Q: A tyrosine in a loop, with acidic residues nearby, marks this site on an anti-sigma factor antagonist from Pelagibacter.

The target sequence is: MSYPEKTENDVLIITANGEIDLENSGGLREQIASALDANTAVSIIMSDVAYIDSSGVAALIESKQRAGEGGKEFKIIKPSEAVLSVIKLAKLDSFFDIEN

The starting minibinder is: PSRRERRRAYKRGYARLLRIYEARREAGELNERVEELLREVLLLMMEFGGHIGADPELRERLLAALRRAVREIDDPEIREAARRLIEIVEQ

Here is the predicted structure of the unmutated complex.
Amino acid sequence: MSYPEKTENDVLIITANGEIDLENSGGLREQIASALDANTAVSIIMSDVAYIDSSGVAALIESKQRAGEGGKEFKIIKPSEAVLSVIKLAKLDSFFDIEN
Amino acid sequence: PSRRERRRAYKRGYARLLRIYEARREAGELNERVEELLREVLLLMMEFGGHIGADPELRERLLAALRRAVREIDDPEIREAARRLIEIVEQ
Repeated sequence: MSYPEKTENDVLIITANGEIDLENSGGLREQIASALDANTAVSIIMSDVAYIDSSGVAALIESKQRAGEGGKEFKIIKPSEAVLSVIKLAKLDSFFDIEN
Repeated sequence: PSRRERRRAYKRGYARLLRIYEARREAGELNERVEELLREVLLLMMEFGGHIGADPELRERLLAALRRAVREIDDPEIREAARRLIEIVEQ
């Protein structure tokens, strides 16, 4: 499983889409981990993510923690209404670095 | 309905209830009690979706919260969404 990646201004950008649930959250976590191993800054565009549950949120939390442990940056870019609402429900909007 | 169909219906129902909640909250149409109950339902749905088929206690908590929403929230669109979700989760 892998979402599209590109490098822009020394940031590795992953563009997620669709539904992030138990079936693919592990793969997303691994993809972000690999990106953080090879880069100092990783961003995930989530404008086309229509559904996310606690498994997807856990993958994002673990990614933020991994970035912090490595002195690296992890940003969520242009979260969809669905993603932003879930982040706010979970009271994680100050925990994540979110950029519109 | 197959497990795959039920999962799709669950995700659609979750997304619908989330959109209704956000629209009502943005419009200032939720009192504190209704907002707290809808938040509880949505958090339980987020957790239940992430633990597919694995937690009977979580399932019962979600059903109880959905049934409270049907009884206590005087909004036909919310009540209908909650009733449909009860049907999906009870399967």

How do they meet?

A: Every structure and binding change here is a computational prediction, not an observation. On the binder's first helix, Lys11 forms salt bridges with target Glu19 and Asp21 and, like Tyr14, lies against that tyrosine, Tyr51. On its second helix, Arg39, Leu42 and Leu43 gather around target Leu89, while the Met46 backbone hydrogen-bonds to target Ser54. This design is our template until a better one replaces it.

Q: Does Lys11→Leu/Glu22→Asn/Met46→Arg favour binding or disfavour it?

A: It is predicted to disfavour it strongly. No reliable bound arrangement emerges, so the new contacts are unknown. Leucine cannot keep the Lys11 salt bridges, and arginine brings charge to a packing position, so either could contribute.

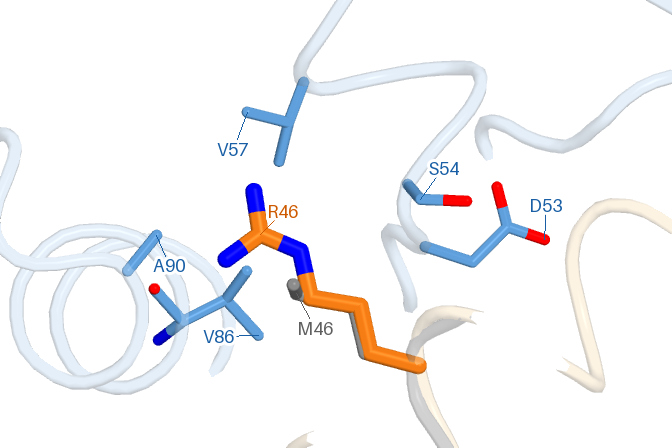
Met46→Arg is overlaid on the earlier pose near target Asp53, Ser54 and Val86, with the old side chain gray, the new one orange and target residues blue. Only one of the repeated predictions is pictured each time, with dashes for its possible hydrogen bonds; a bond that most other predictions lack is treated as absent in the text.

Q: Is Arg7→Glu/Leu42→Ile/Glu47→Tyr predicted to strengthen or weaken binding?

A: Neither; predicted binding stays about the same, and the template stands. Binder position 7 trades a salt bridge with target Glu23 for a like-charge pairing. Ile42 still meets target Leu89, and Tyr47 settles against target Ser54, so gains may offset losses.

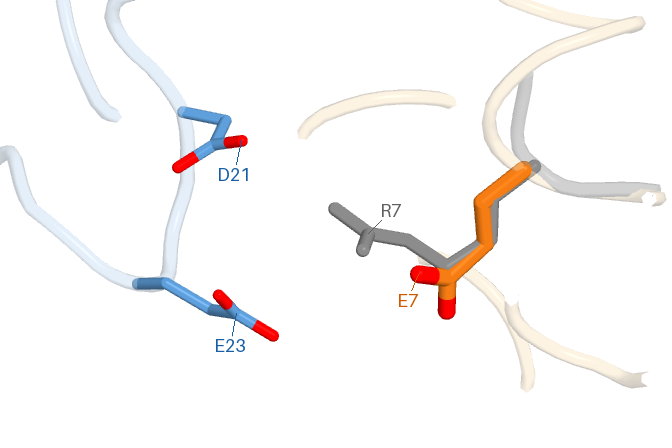
Arg7→Glu is shown beside target Asp21 and Glu23.

Q: In short, what is the expected effect of Leu18→Met/Met46→Leu/Phe48→Tyr?

A: It is expected to enhance binding, and this becomes the template. Met18 keeps target Ser85 and also reaches Leu89. Leu46 retains the backbone hydrogen bonds to target Ser54 while shifting its packing to Val86, and Tyr48 makes no lasting contact. Better coverage of the target's hydrophobic side chains is a plausible cause, though no substitution is isolated.

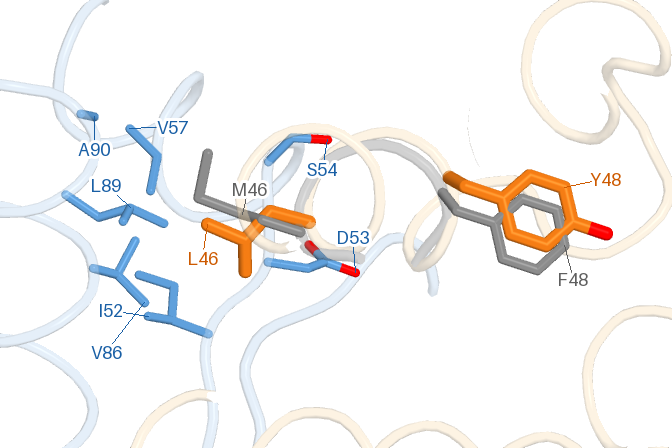
Met46→Leu and Phe48→Tyr are shown with target residues including Ser54, Val86 and Leu89.

Q: Does Asn31→Ser/Glu60→Ala/Leu66→Ala enhance binding?

A: No, it reduces predicted binding. None of these positions holds the target before or after. Binder Arg39 stops packing against target Lys91, but the contacts do not really explain the result.

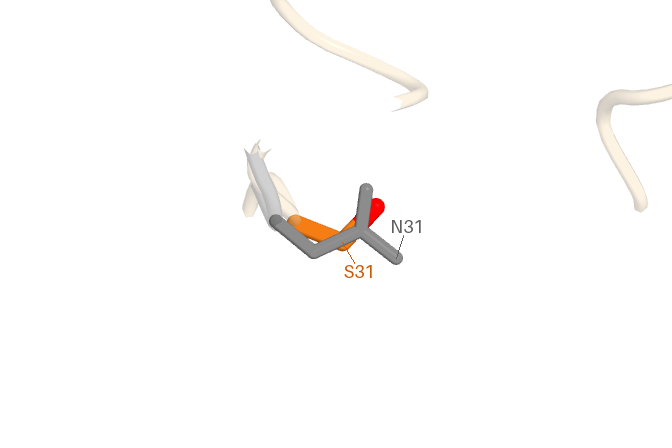
Asn31→Ser is shown with no target residue close enough to draw.

Q: Is binding favoured or disfavoured by Ala15→Leu/Ile52→Gly/Leu58→Val?

A: Favoured, in the model, and all three substitutions join the template. The old residues had no stable contacts. Now Leu15 grazes target Ala50, Tyr51 and Ala82, binder Gly52 brushes target Leu22, and Val58 stays off the interface. Binder Leu46 also gains packing against target Asp53. These small changes leave the cause uncertain.

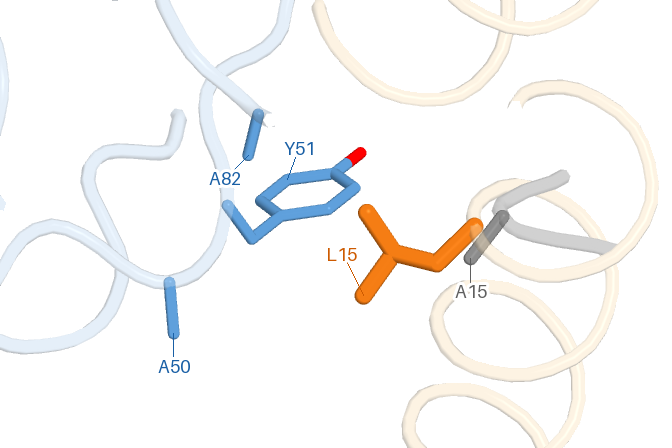
Ala15→Leu is shown beside target Ala50, Tyr51 and Ala82.

Q: Should Tyr14→His/Glu22→Lys/Leu42→Lys strengthen or weaken binding?

A: It is predicted to weaken it greatly. Binder Lys22 gains a salt bridge with target Glu81, and His14 still meets target Tyr51, but Met18 loses its hold on target Ser85 and Leu89. Lys42 also sets a charged residue against Leu89. The hydrophobic losses may outweigh the new ion pair.

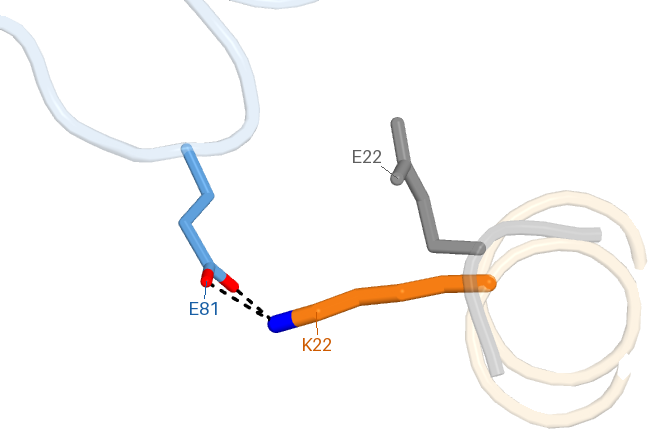
Glu22→Lys is shown near target Glu81, with the old binder overlaid on the new pose.

Q: What effect is expected from Leu15→Tyr/Glu22→Arg/Arg39→Ala?

A: It is expected to diminish binding. Tyr15 adds hydrogen bonds to target Glu19 and the Ala50 backbone, and Arg22 pairs with target Glu81. Ala39, however, gives up arginine's hydrogen bond to the target Leu89 backbone and most of its packing, which may cost more than those additions return.

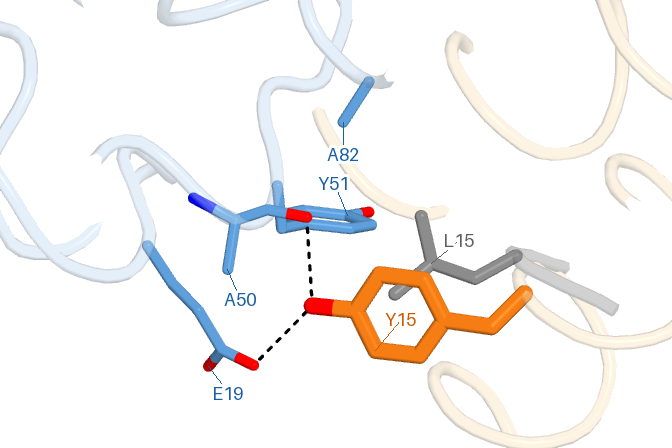
Leu15→Tyr is shown with target Glu19, Ala50, Tyr51 and Ala82.

Q: Does the Lys11→Ala/Leu15→Tyr/Leu42→Glu variant bind better?

A: No, computed binding falls sharply, and the binder sits differently. Ala11 loses the salt bridges, Tyr15 moves to target Ser55, Ala58 and Glu62, and Glu42 leaves target Leu89 for Ser54. Disturbing the charged and hydrophobic contacts together probably undoes the original arrangement.

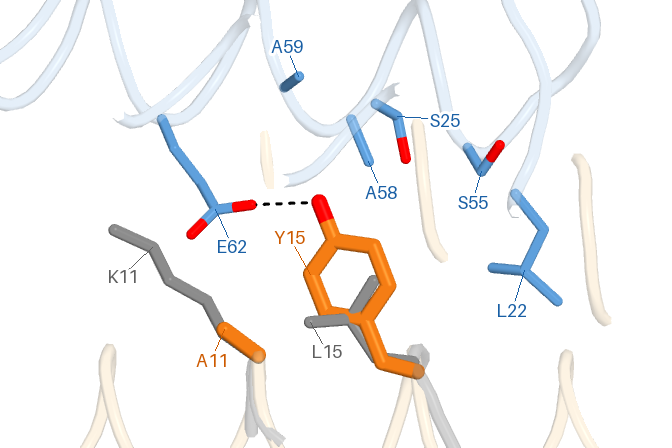
Leu15→Tyr and Lys11→Ala are shown near target Ser55, Ala58 and Glu62, with the old binder overlaid on the new pose.

Q: Does Lys11→Ser/Leu15→Lys/Leu46→Phe favour binding or disfavour it?

A: The prediction strongly disfavours it. Ser11 hydrogen-bonds to target Glu19 and Lys15 takes over that salt bridge, but nothing replaces the one to target Asp21. Phe46 reaches further, to target Val57, while Met18 loses target Leu89. Moving the lysine one turn along the helix seems an incomplete replacement.

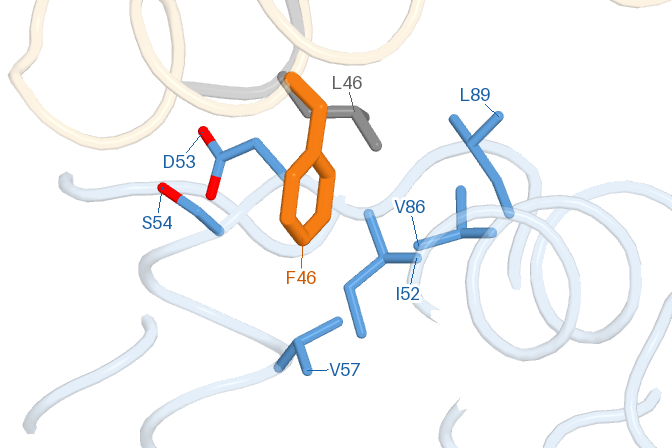
Leu46→Phe is shown among target Asp53, Ser54, Val57 and Val86.

Q: Is Lys11→Trp/Met18→Arg/Tyr21→Val predicted to strengthen or weaken binding?

A: Predicted to weaken it severely, with no trustworthy complex to inspect. Tryptophan cannot form salt bridges with the target's acids, and arginine may be ill suited to the place Met18 holds against target Leu89.

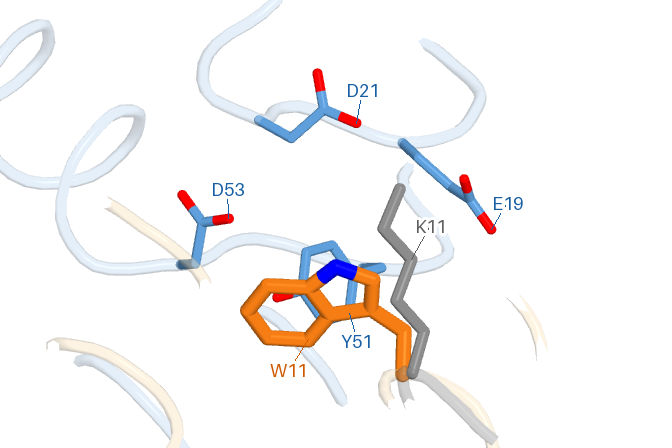
Lys11→Trp is overlaid on the earlier pose near target Glu19, Asp21 and Tyr51.

Q: Briefly, what should Leu15→Met/Leu42→Phe/Glu47→Arg do?

A: It is expected to diminish binding greatly. Met15 and Arg47 only skim the target, like their predecessors, and Phe42 still lies against target Leu89. The ring may fit less well than leucine, but the contacts do not account for so large a drop.

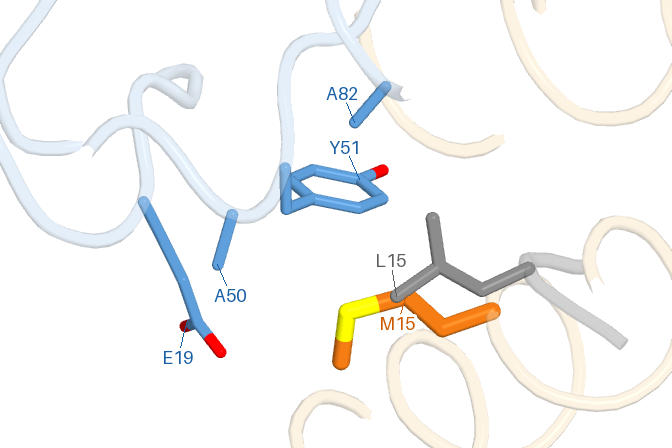
Leu15→Met is shown with target Glu19, Ala50, Tyr51 and Ala82.

Q: Does Arg39→Tyr/Leu46→Phe/Gly52→Ser enhance binding?

A: No, it reduces modelled binding. Tyr39 preserves the hydrogen bond to the target Leu89 backbone, and Ser52 remains peripheral. Phe46 spreads onto target Val57, Leu89 and Ala90, while binder Leu43 loses Leu89. In both rounds with Phe46 another binder residue loses that contact, suggesting that the ring gains its packing at their expense.

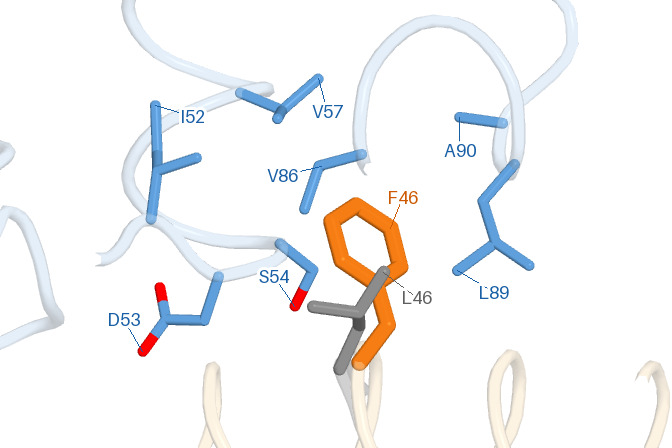
Leu46→Phe is shown with target residues including Val57, Val86, Leu89 and Ala90.

Q: Would Lys11→Arg/Glu22→Ile/Arg39→Leu favour or disfavour binding?

A: It is computed to disfavour it heavily. Arg11 keeps both salt bridges, and Ile22 stays marginal at target Ser85. Leu39 still packs against target Leu89 but cannot hydrogen-bond to its backbone. That is the clearest loss, although it may not explain the whole drop.

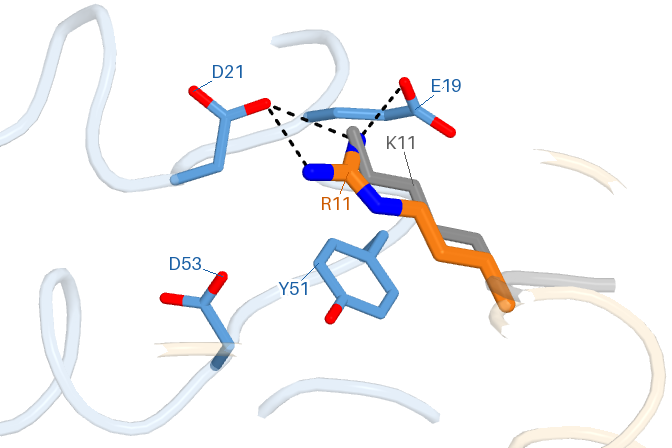
Lys11→Arg is shown with target Glu19, Asp21, Tyr51 and Asp53.

Q: Is binding predicted to be stronger or weaker with Tyr14→Phe/Glu22→Gln/Leu42→Thr?

A: Predicted to be weaker. Phe14 keeps target Tyr51 and adds Val86, Gln22 hardly reaches target Ser85, and Thr42 stays on target Leu89. No lost contact explains it, though the smaller, more polar threonine may cover that leucine less well.

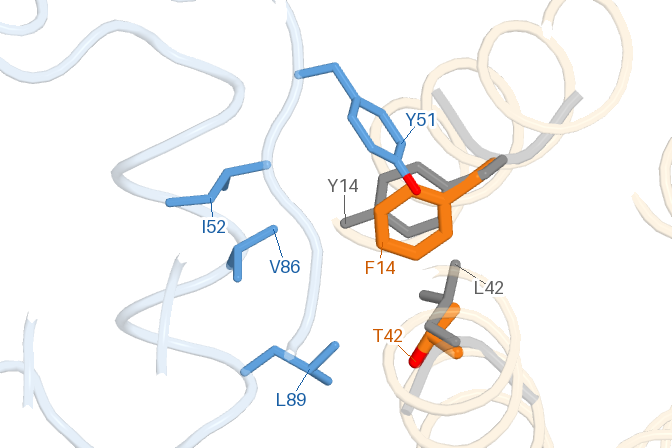
Tyr14→Phe and Leu42→Thr are shown with target Tyr51, Ile52, Val86 and Leu89.

Q: What is the expected effect of Lys11→Phe/Tyr21→Ile/Leu42→Ile?

A: Binding is expected to diminish sharply, and the binder cannot be placed reliably. Since Ile42 was tolerated in an earlier combination, suspicion falls more on losing the Lys11 charge or binder Tyr21, which sits at the edge of target Leu89.

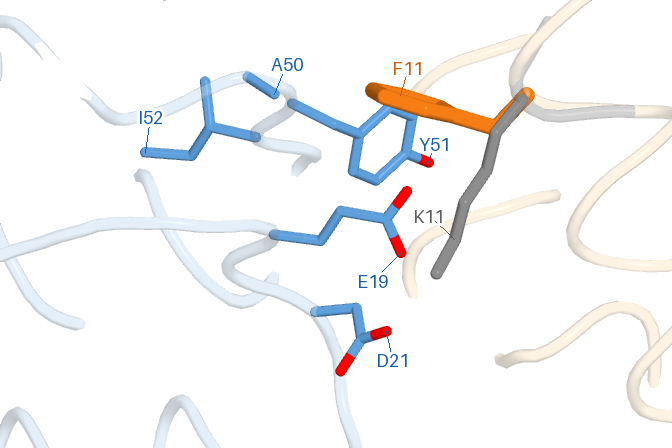
Lys11→Phe is overlaid on the earlier pose near target Glu19, Asp21 and Tyr51.

Q: Does Lys11→His/Arg39→Lys/Leu43→Phe improve binding?

A: No, predicted binding is reduced. His11 hydrogen-bonds to target Glu19 but forms neither salt bridge. Lys39 lacks the hydrogen bond to the target Leu89 backbone, so positive charge alone does not seem to reproduce arginine's role. Phe43 adds target Ala90, while Leu42 loses target Leu89.

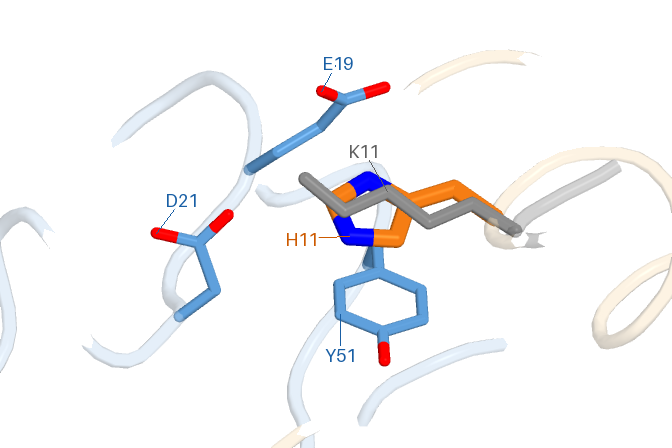
Lys11→His is shown beside target Glu19, Asp21 and Tyr51.

Q: Does Tyr21→Leu/Leu42→Ile/Gly50→Leu favour binding or disfavour it?

A: The model strongly disfavours it and gives no dependable complex. Binder Gly50 lies close to target Leu22, Asp53, Ser54 and Ser55, where a leucine may not fit. Yet every round replacing binder Tyr21 also lacks a clear pose, so the blame cannot be assigned.

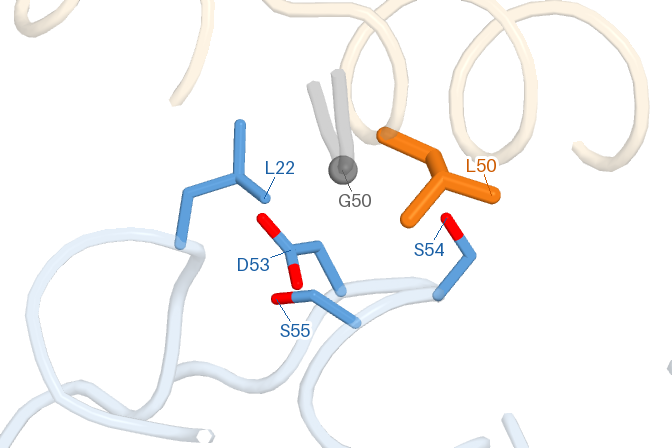
Gly50→Leu is shown with target Leu22, Asp53, Ser54 and Ser55.

Q: Which design comes out best overall?

A: The template carrying Ala15→Leu/Leu18→Met/Met46→Leu/Phe48→Tyr/Ile52→Gly/Leu58→Val, from the third and fifth rounds. It is predicted to bind far better than the start, with a confidently modelled interface.

Its sequence is: PSRRERRRAYKRGYLRLMRIYEARREAGELNERVEELLREVLLLMLEYGGHGGADPEVRERLLAALRRAVREIDDPEIREAARRLIEIVEQ

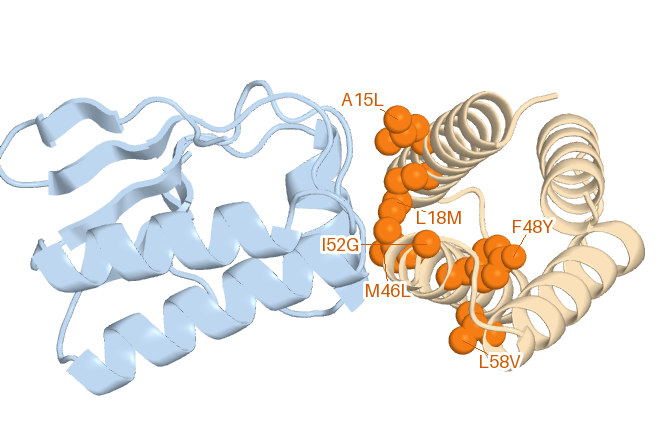
The final complex shows the target in pale blue and the binder in pale orange, with side chains that differ from the start as orange spheres.

Q: What does this target want from a binder?

A: Because the substitutions come in groups, each preference is an inference. The predictions favour lysine at binder position 11, bridging target Glu19 and Asp21, with Tyr14 beside it on target Tyr51. Around target Leu89 they favour medium-sized hydrophobic side chains, namely Met18, Leu42 and Leu43, plus Arg39 to hydrogen-bond to its backbone. At binder position 46 they favour leucine, whose side chain meets target Val86 while its backbone pairs with target Ser54.

They argue against replacing binder Lys11 or Arg39, putting charge at positions 18, 42 or 46, or fitting aromatic rings at 42, 43 or 46. Binder Tyr21 and Gly50 are safest kept. Extra polar contacts at the rim, such as a salt bridge to target Glu81, do not appear to repay disturbing the central ones.